The binder covered a mostly helical surface on the histone-fold domain of negative cofactor 2 complex subunit beta from Schizosaccharomyces pombe. This surface was largely nonpolar, with several glutamates and stretches of loop among the hydrophobic side chains.

Target sequence: SLPKATVQKMVSDILPVDLTFTKEARDLLIECCVEFIHLVSSEANEICEKEAKKTIAAEHIIKAL

Starting binder, an 89-residue minibinder with four helices: SRFEEAEKRFIELNIKEGNYQNIIILYILQAKILKSVVEIMPSSRDKEILKEAEELLKKAEELLKNTDKVSEKVIYKLKKLKNEILKML

Here is the predicted structure of the unmutated complex.
Amino acid sequence: SLPKATVQKMVSDILPVDLTFTKEARDLLIECCVEFIHLVSSEANEICEKEAKKTIAAEHIIKAL
Amino acid sequence: SRFEEAEKRFIELNIKEGNYQNIIILYILQAKILKSVVEIMPSSRDKEILKEAEELLKKAEELLKNTDKVSEKVIYKLKKLKNEILKML
Repeated sequence: SLPKATVQKMVSDILPVDLTFTKEARDLLIECCVEFIHLVSSEANEICEKEAKKTIAAEHIIKAL
Repeated sequence: SRFEEAEKRFIELNIKEGNYQNIIILYILQAKILKSVVEIMPSSRDKEILKEAEELLKKAEELLKNTDKVSEKVIYKLKKLKNEILKML
């Protein structure tokens, strides 16, 4: 599974230091990122299956960020 | 999809509050994720995936025109990522 803390770090790396994110906005942004990673992992693995290639894991996507 | 529902909620929330920078950040993060997929698993769909990332960054640039309230850090990351994506196309 995808560690939420790693996604939180990715989001934090882009945030301006002097901007306060509301809890609601921050939580929803993290949810968007987690769900997007799942979506693109699933789509990438469909391509792998059709091209007879190795599948990838969501964790690999995050590590390459 | 779960992503589409979450994205819709996020965009609606931030438009309502006038926080266009947050939407720009979302588009940058999505483009970074797409770039990572292409780098990890090159495939016949690479150009299509990279074009999707470019379109997200174009949407971010359009939002940037609609507000002056975006930090220099976010603007820099947007421009840097756009250049990286264009080099891969």

Every structure and outcome here was a computational prediction, and none was tested at the bench. Each trial changed binder residues in the parent sequence, meaning the best design up to that point, and was compared with it.

## Trial 1: Q21R and L29V

Q21R with L29V: predicted to be a better binder. Binder Q21 had only grazed target P16 and L19, whereas the longer arginine lay against target L19 and hydrogen-bonded to the backbone of target T20. Further along helix 2, L29 had contacted target M10, L29 and C33, and the smaller valine met target I14 and C33. Binder I25 also gained target L15 and F21. Either the new hydrogen bond or a better-seated helix could have helped. Both changes were carried forward.

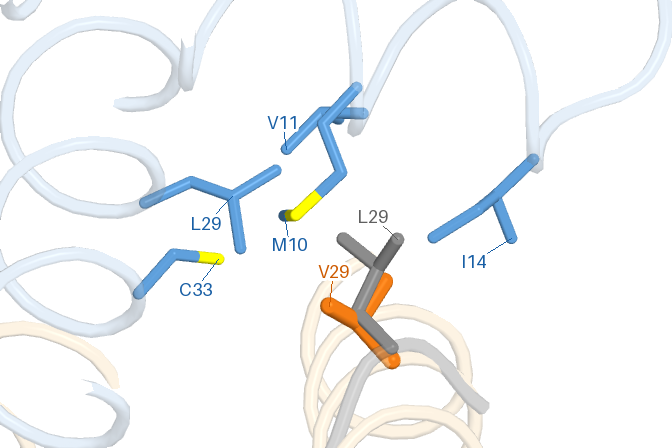
Binder L29V beside target M10, I14, L29 and C33, with the old side chain in gray, the new one in orange and target residues in blue. The close-ups each come from a single predicted structure, whose polar contacts are dashed; only those that persist from model to model count as bonds in the text.

## Trial 2: V29W and K73M

With V29W and K73M installed, the binder was predicted to be inferior. Tryptophan kept the valine's partners and added target M10, V11 and D13, but binder R21 lost its hydrogen bond. In helix 4, K73 had rested on target P16, while methionine found no lasting partner. The bulky ring may have disturbed its neighbors despite touching more of the target, although its effect was not isolated. The parent sequence was kept.

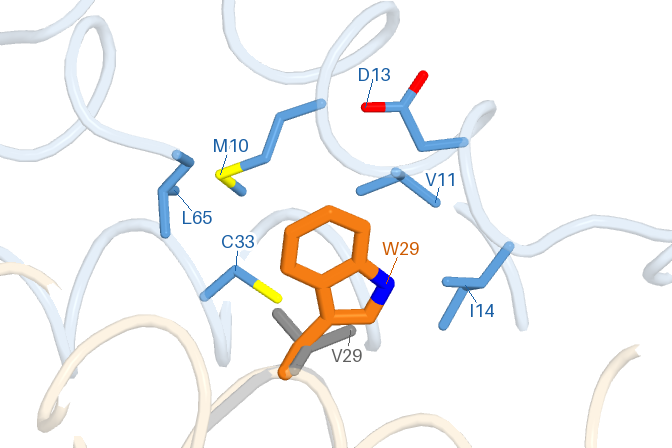
Binder V29W among target M10, V11, D13, I14 and C33.

## Trial 3: N22M, S36I and S43K

What N22M, S36I and S43K did to predicted binding was essentially nothing. Binder M22 extended beyond target F21 to L19, A25 and L29, and binder I36 added target I61 and A64 to L65. Binder K43 lay along target A44, I47 and C48, where serine had made little contact. Binder R21 again lost its hydrogen bond, and binder I25 and L26 lost some packing, which perhaps offset the gains. None of the changes was retained.

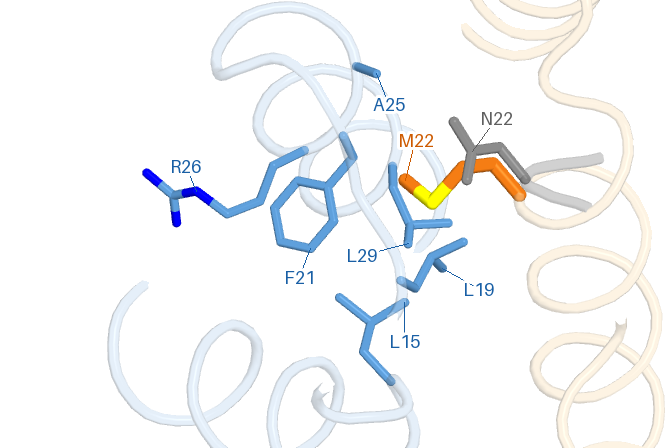
Binder N22M near target L19, F21, A25 and L29.

## Trial 4: A6L, F10I and Q30Y

Once A6L, F10I and Q30Y were made, the binder was expected to grip far more loosely than the parent sequence. It could not be placed reliably, so only the old contacts offered clues. Binder A6 had sat against target E31 and C32, binder F10 against target L28, L29 and C32, and binder Q30 against target F36. Crowding by the larger leucine or tyrosine, or loss of the phenyl ring, could have spoiled the fit. All three were dropped.

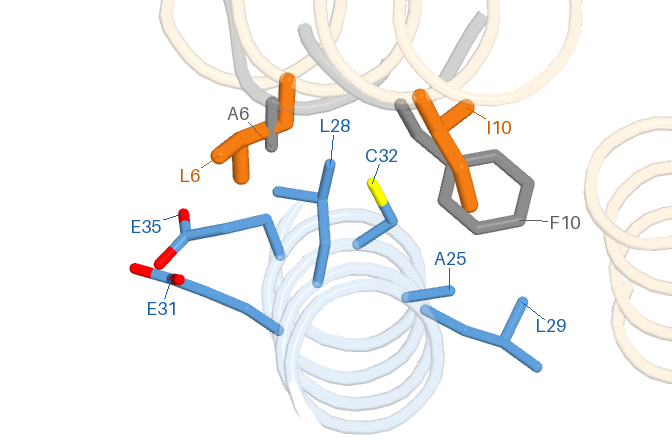
Binder F10I and A6L with target L28, L29, E31 and C32.

## Trial 5: I25V and V37L

I25V with V37L: probably neutral for modelled binding. Binder I25 had touched target L15, L19 and F21, while the shorter valine met target I14 and L15. At binder position 37, leucine kept target V40 and exchanged target I61 for A44. These modest hydrophobic swaps seemed to rearrange the packing without improving it, and the parent sequence stood.

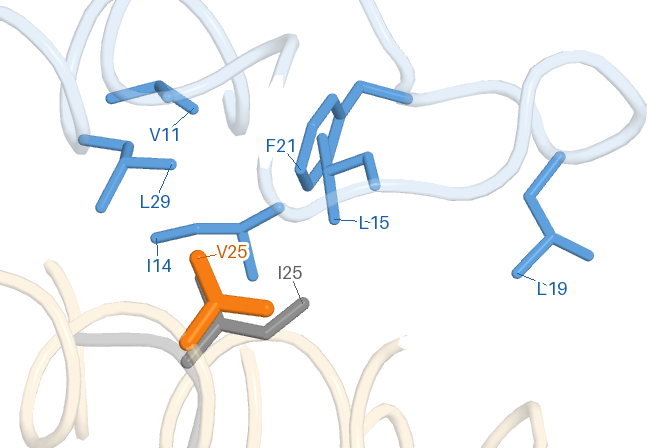
Binder I25V beside target I14, L15, L19 and F21.

## Trial 6: I40S and S44Y

With I40S and S44Y installed, the design was computed to be an inferior binder. Binder I40 had nestled against target I56, H60 and I61. Serine kept target I56 and hydrogen-bonded to H60, but lost I61. Binder S44 had hydrogen-bonded to target E51, whereas tyrosine made no stable contact. Reduced nonpolar burial and the lost loop attachment were both plausible costs. Neither change was kept.

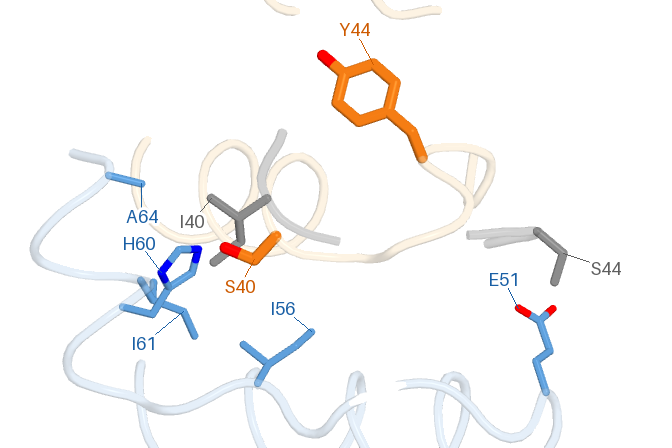
Binder I40S and S44Y with target E51, I56, H60 and I61.

## Trial 7: R9W, I33K and S43W

The effect of R9W, I33K and S43W on predicted binding was to reduce it greatly, and no dependable arrangement of the complex emerged. Binder R9 had touched target L28 and formed a salt bridge with target E31, while binder S43 had contributed little contact. Binder I33 had lain against target F36 and I37. Burying a charged lysine among such residues is usually costly, making I33K a likely cause, though either tryptophan could have contributed. The changes were discarded.

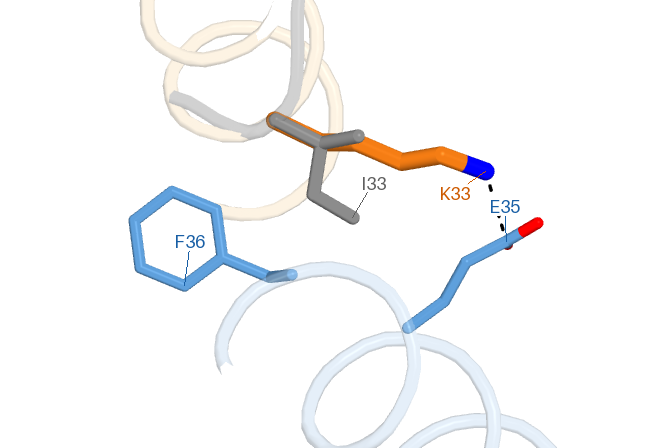
Binder I33K near target E35 and F36, with the old binder laid onto the new pose.

## Trial 8: R2Y and L34I

Once R2Y and L34I were made, the predicted grip was far looser than that of the parent sequence. Tyrosine touched target E35 as arginine had. Binder L34 had reached target F36 and V40, but isoleucine, which branches nearer the backbone, kept only F36. Elsewhere, binder R21 rearranged its hydrogen bonds and binder L26 lost target C32. These small shifts did not explain so large a decline. The parent sequence remained in place.

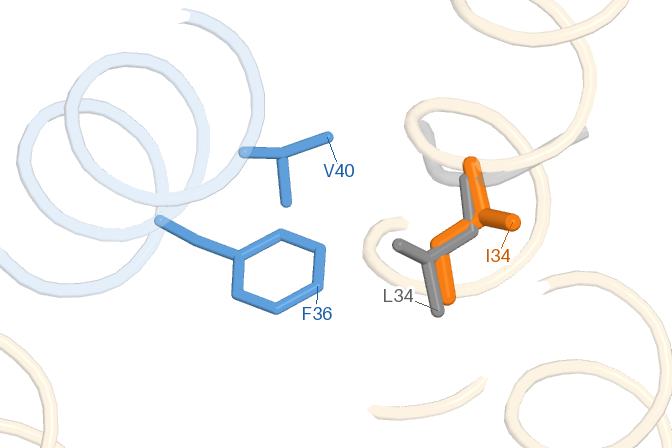
Binder L34I beside target F36 and V40.

## Trial 9: R2H and I25L

R2H with I25L: predicted to be a slightly better binder. Histidine stayed against target E35, and leucine kept the isoleucine's partners, target L15, L19 and F21. Binder V29 gained target L15, while binder V74 lost target L19. Leucine's shape may have suited this hydrophobic patch a little better, but the contacts gave no clear explanation. Both changes entered the parent sequence.

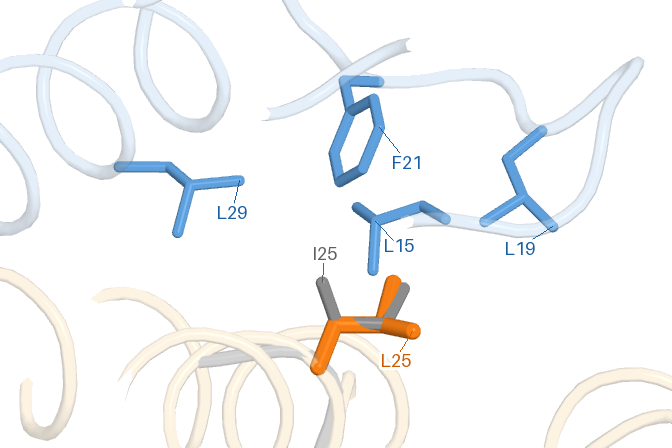
Binder I25L among target L15, L19, F21 and L29.

## Trial 10: H2R, R9K and L26S

With H2R, R9K and L26S installed, the binder was predicted to be far inferior, and its position on the target became uncertain. H2R merely restored a previously tolerated residue near target E35, and R9K preserved the positive charge near target E31. Suspicion therefore fell mainly on L26S, which put a small polar group where leucine had covered target L29 and C32, although it was not tested alone. Nothing was carried forward.

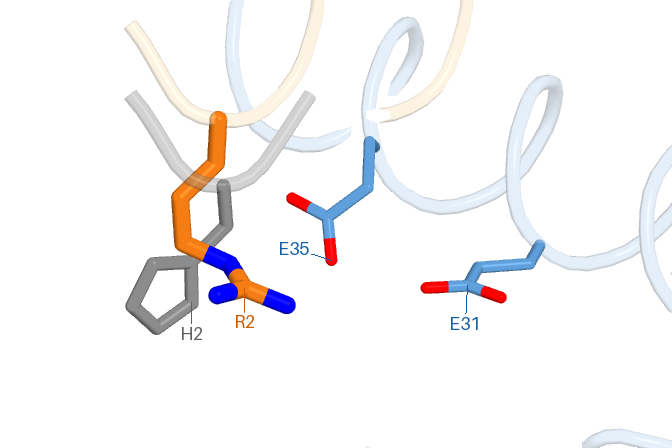
Binder H2R near target E31 and E35.

## Trial 11: A6V and V37I

What A6V and V37I did to computed binding was reduce it. Both larger side chains kept their old partners: target E31 and C32 for binder V6, and target V40 and I61 for binder I37. Nearby, binder R9 lost target L28 and its salt bridge to target E31, and binder L34 lost target V40. Added bulk at either site may have nudged these neighbors away. The pair was set aside.

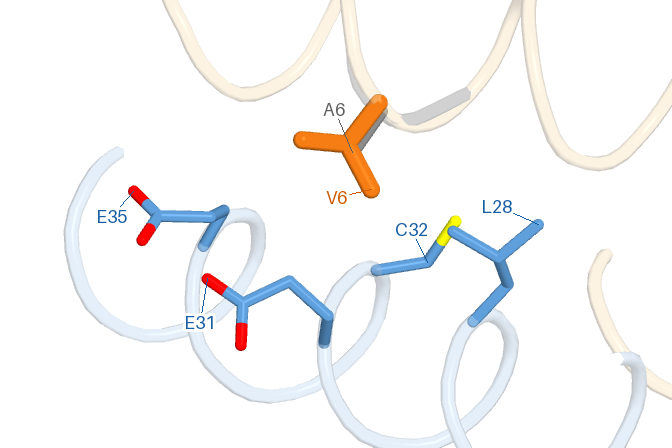
Binder A6V beside target L28, E31, C32 and E35.

## Trial 12: H2R and L25V

Once H2R and L25V were made, the binder was expected to grip about as tightly as the parent sequence. Arginine still touched target E35. Valine kept target L15 but no longer reached L19 or F21, while binder V74 picked up target L19. As in trial 5, a smaller hydrophobic residue appeared tolerable at binder position 25. The parent sequence was unchanged.

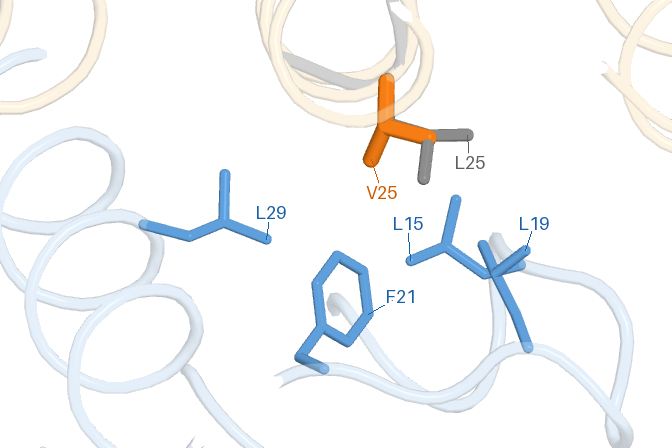
Binder L25V with target L15, L19, F21 and L29.

## Trial 13: Q30V and S43K

Q30V with S43K: predicted to be a worse binder. Valine met target F36 as glutamine had, and this time the lysine found no consistent partner. Along helix 2, binder L34, I40 and M41 lost target V40, I56 and A44, respectively. Valine favors helices less than glutamine does and may have unsettled this stretch, but the changes were not separated. Both were dropped.

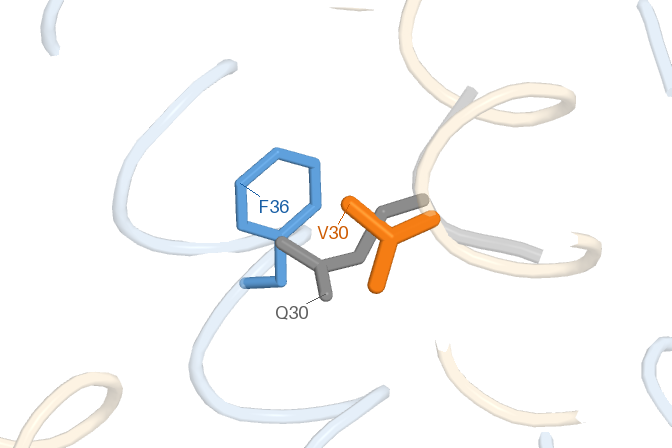
Binder Q30V beside target F36.

## Trial 14: Q30M, M41L and S44K

With Q30M, M41L and S44K installed, the design was modelled as an equivalent binder. Binder M30, unbranched near the backbone like glutamine, stayed on target F36. Binder M41 had spanned target A44, I47, C48 and I56, while leucine reached only I47. Binder K44 gave up the serine's hydrogen bonds to target E51. New packing of binder P42 against target C48 and E51, and of binder I33 against target M10, may have compensated. The changes were not adopted.

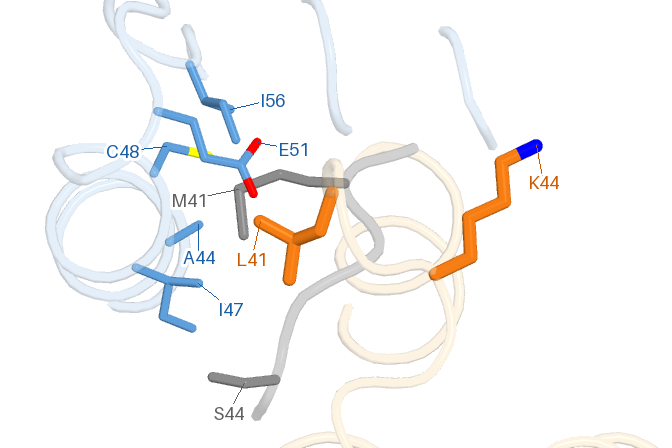
Binder M41L and S44K with target A44, I47, C48, E51 and I56.

## Trial 15: A6V, R9K and P42K

The effect of A6V, R9K and P42K on predicted binding was to improve it. Binder V6 kept target E31 and C32, and binder K9 kept target L28 without the salt bridge to E31. Binder K42 preserved proline's backbone hydrogen bond to target K53. New hydrogen bonds joined the backbone of binder M41 to target K53, and binder S43 to target E51, so removing the rigid proline may have let the loop settle. A6V and the loss of the salt bridge had also featured in trial 11, suggesting that neither decided the outcome alone. All three changes were kept.

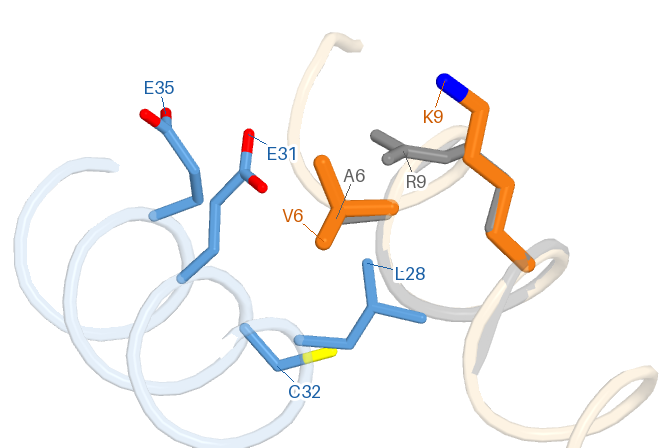
Binder A6V and R9K beside target L28, E31, C32 and E35.

## The resulting design

The best design came from trial 15 and carried R2H, A6V, R9K, Q21R, I25L, L29V and P42K. It was predicted to bind far better than the start, with a confidently modelled interface.

Final sequence: SHFEEVEKKFIELNIKEGNYRNIILLYIVQAKILKSVVEIMKSSRDKEILKEAEELLKKAEELLKNTDKVSEKVIYKLKKLKNEILKML

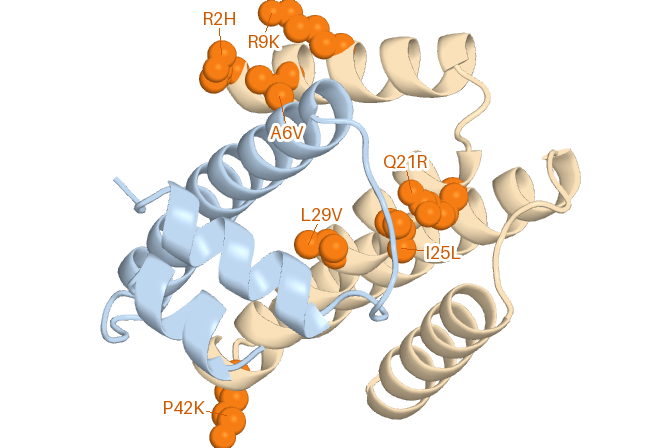
The whole final complex, with the target in pale blue, the binder in pale orange and side chains that differ from the start as orange spheres.

The predictions favored a hydrophobic face on binder helix 2, formed by L25, L26, V29, I33, L34, V37, I40 and M41. It ran from target I14, L15 and F21, across target C33, F36 and V40, to target I56 and I61. On helix 1, the aromatic binder residues F3 and F10 covered the target helix between L28 and L39. Medium aliphatic side chains suited binder positions 25 and 29, alanine or valine fitted position 6, and glutamine or methionine fitted position 30.

At the edges, the favored designs made hydrogen bonds, from binder R21 to the backbone of target T20 and from binder residues 41 to 44 to target E51 and K53. A salt bridge from binder position 9 appeared dispensable.

Because changes always came in groups, the warnings remained inferences. The predictions disfavored designs with charged or small polar residues at binder positions 26, 33 or 40, large aromatics at 29 or 30, or branching near the backbone at 30 or 34. They also disfavored the design that lost the ring of binder F10. Touching more of the target was not enough when neighboring side chains lost their fit.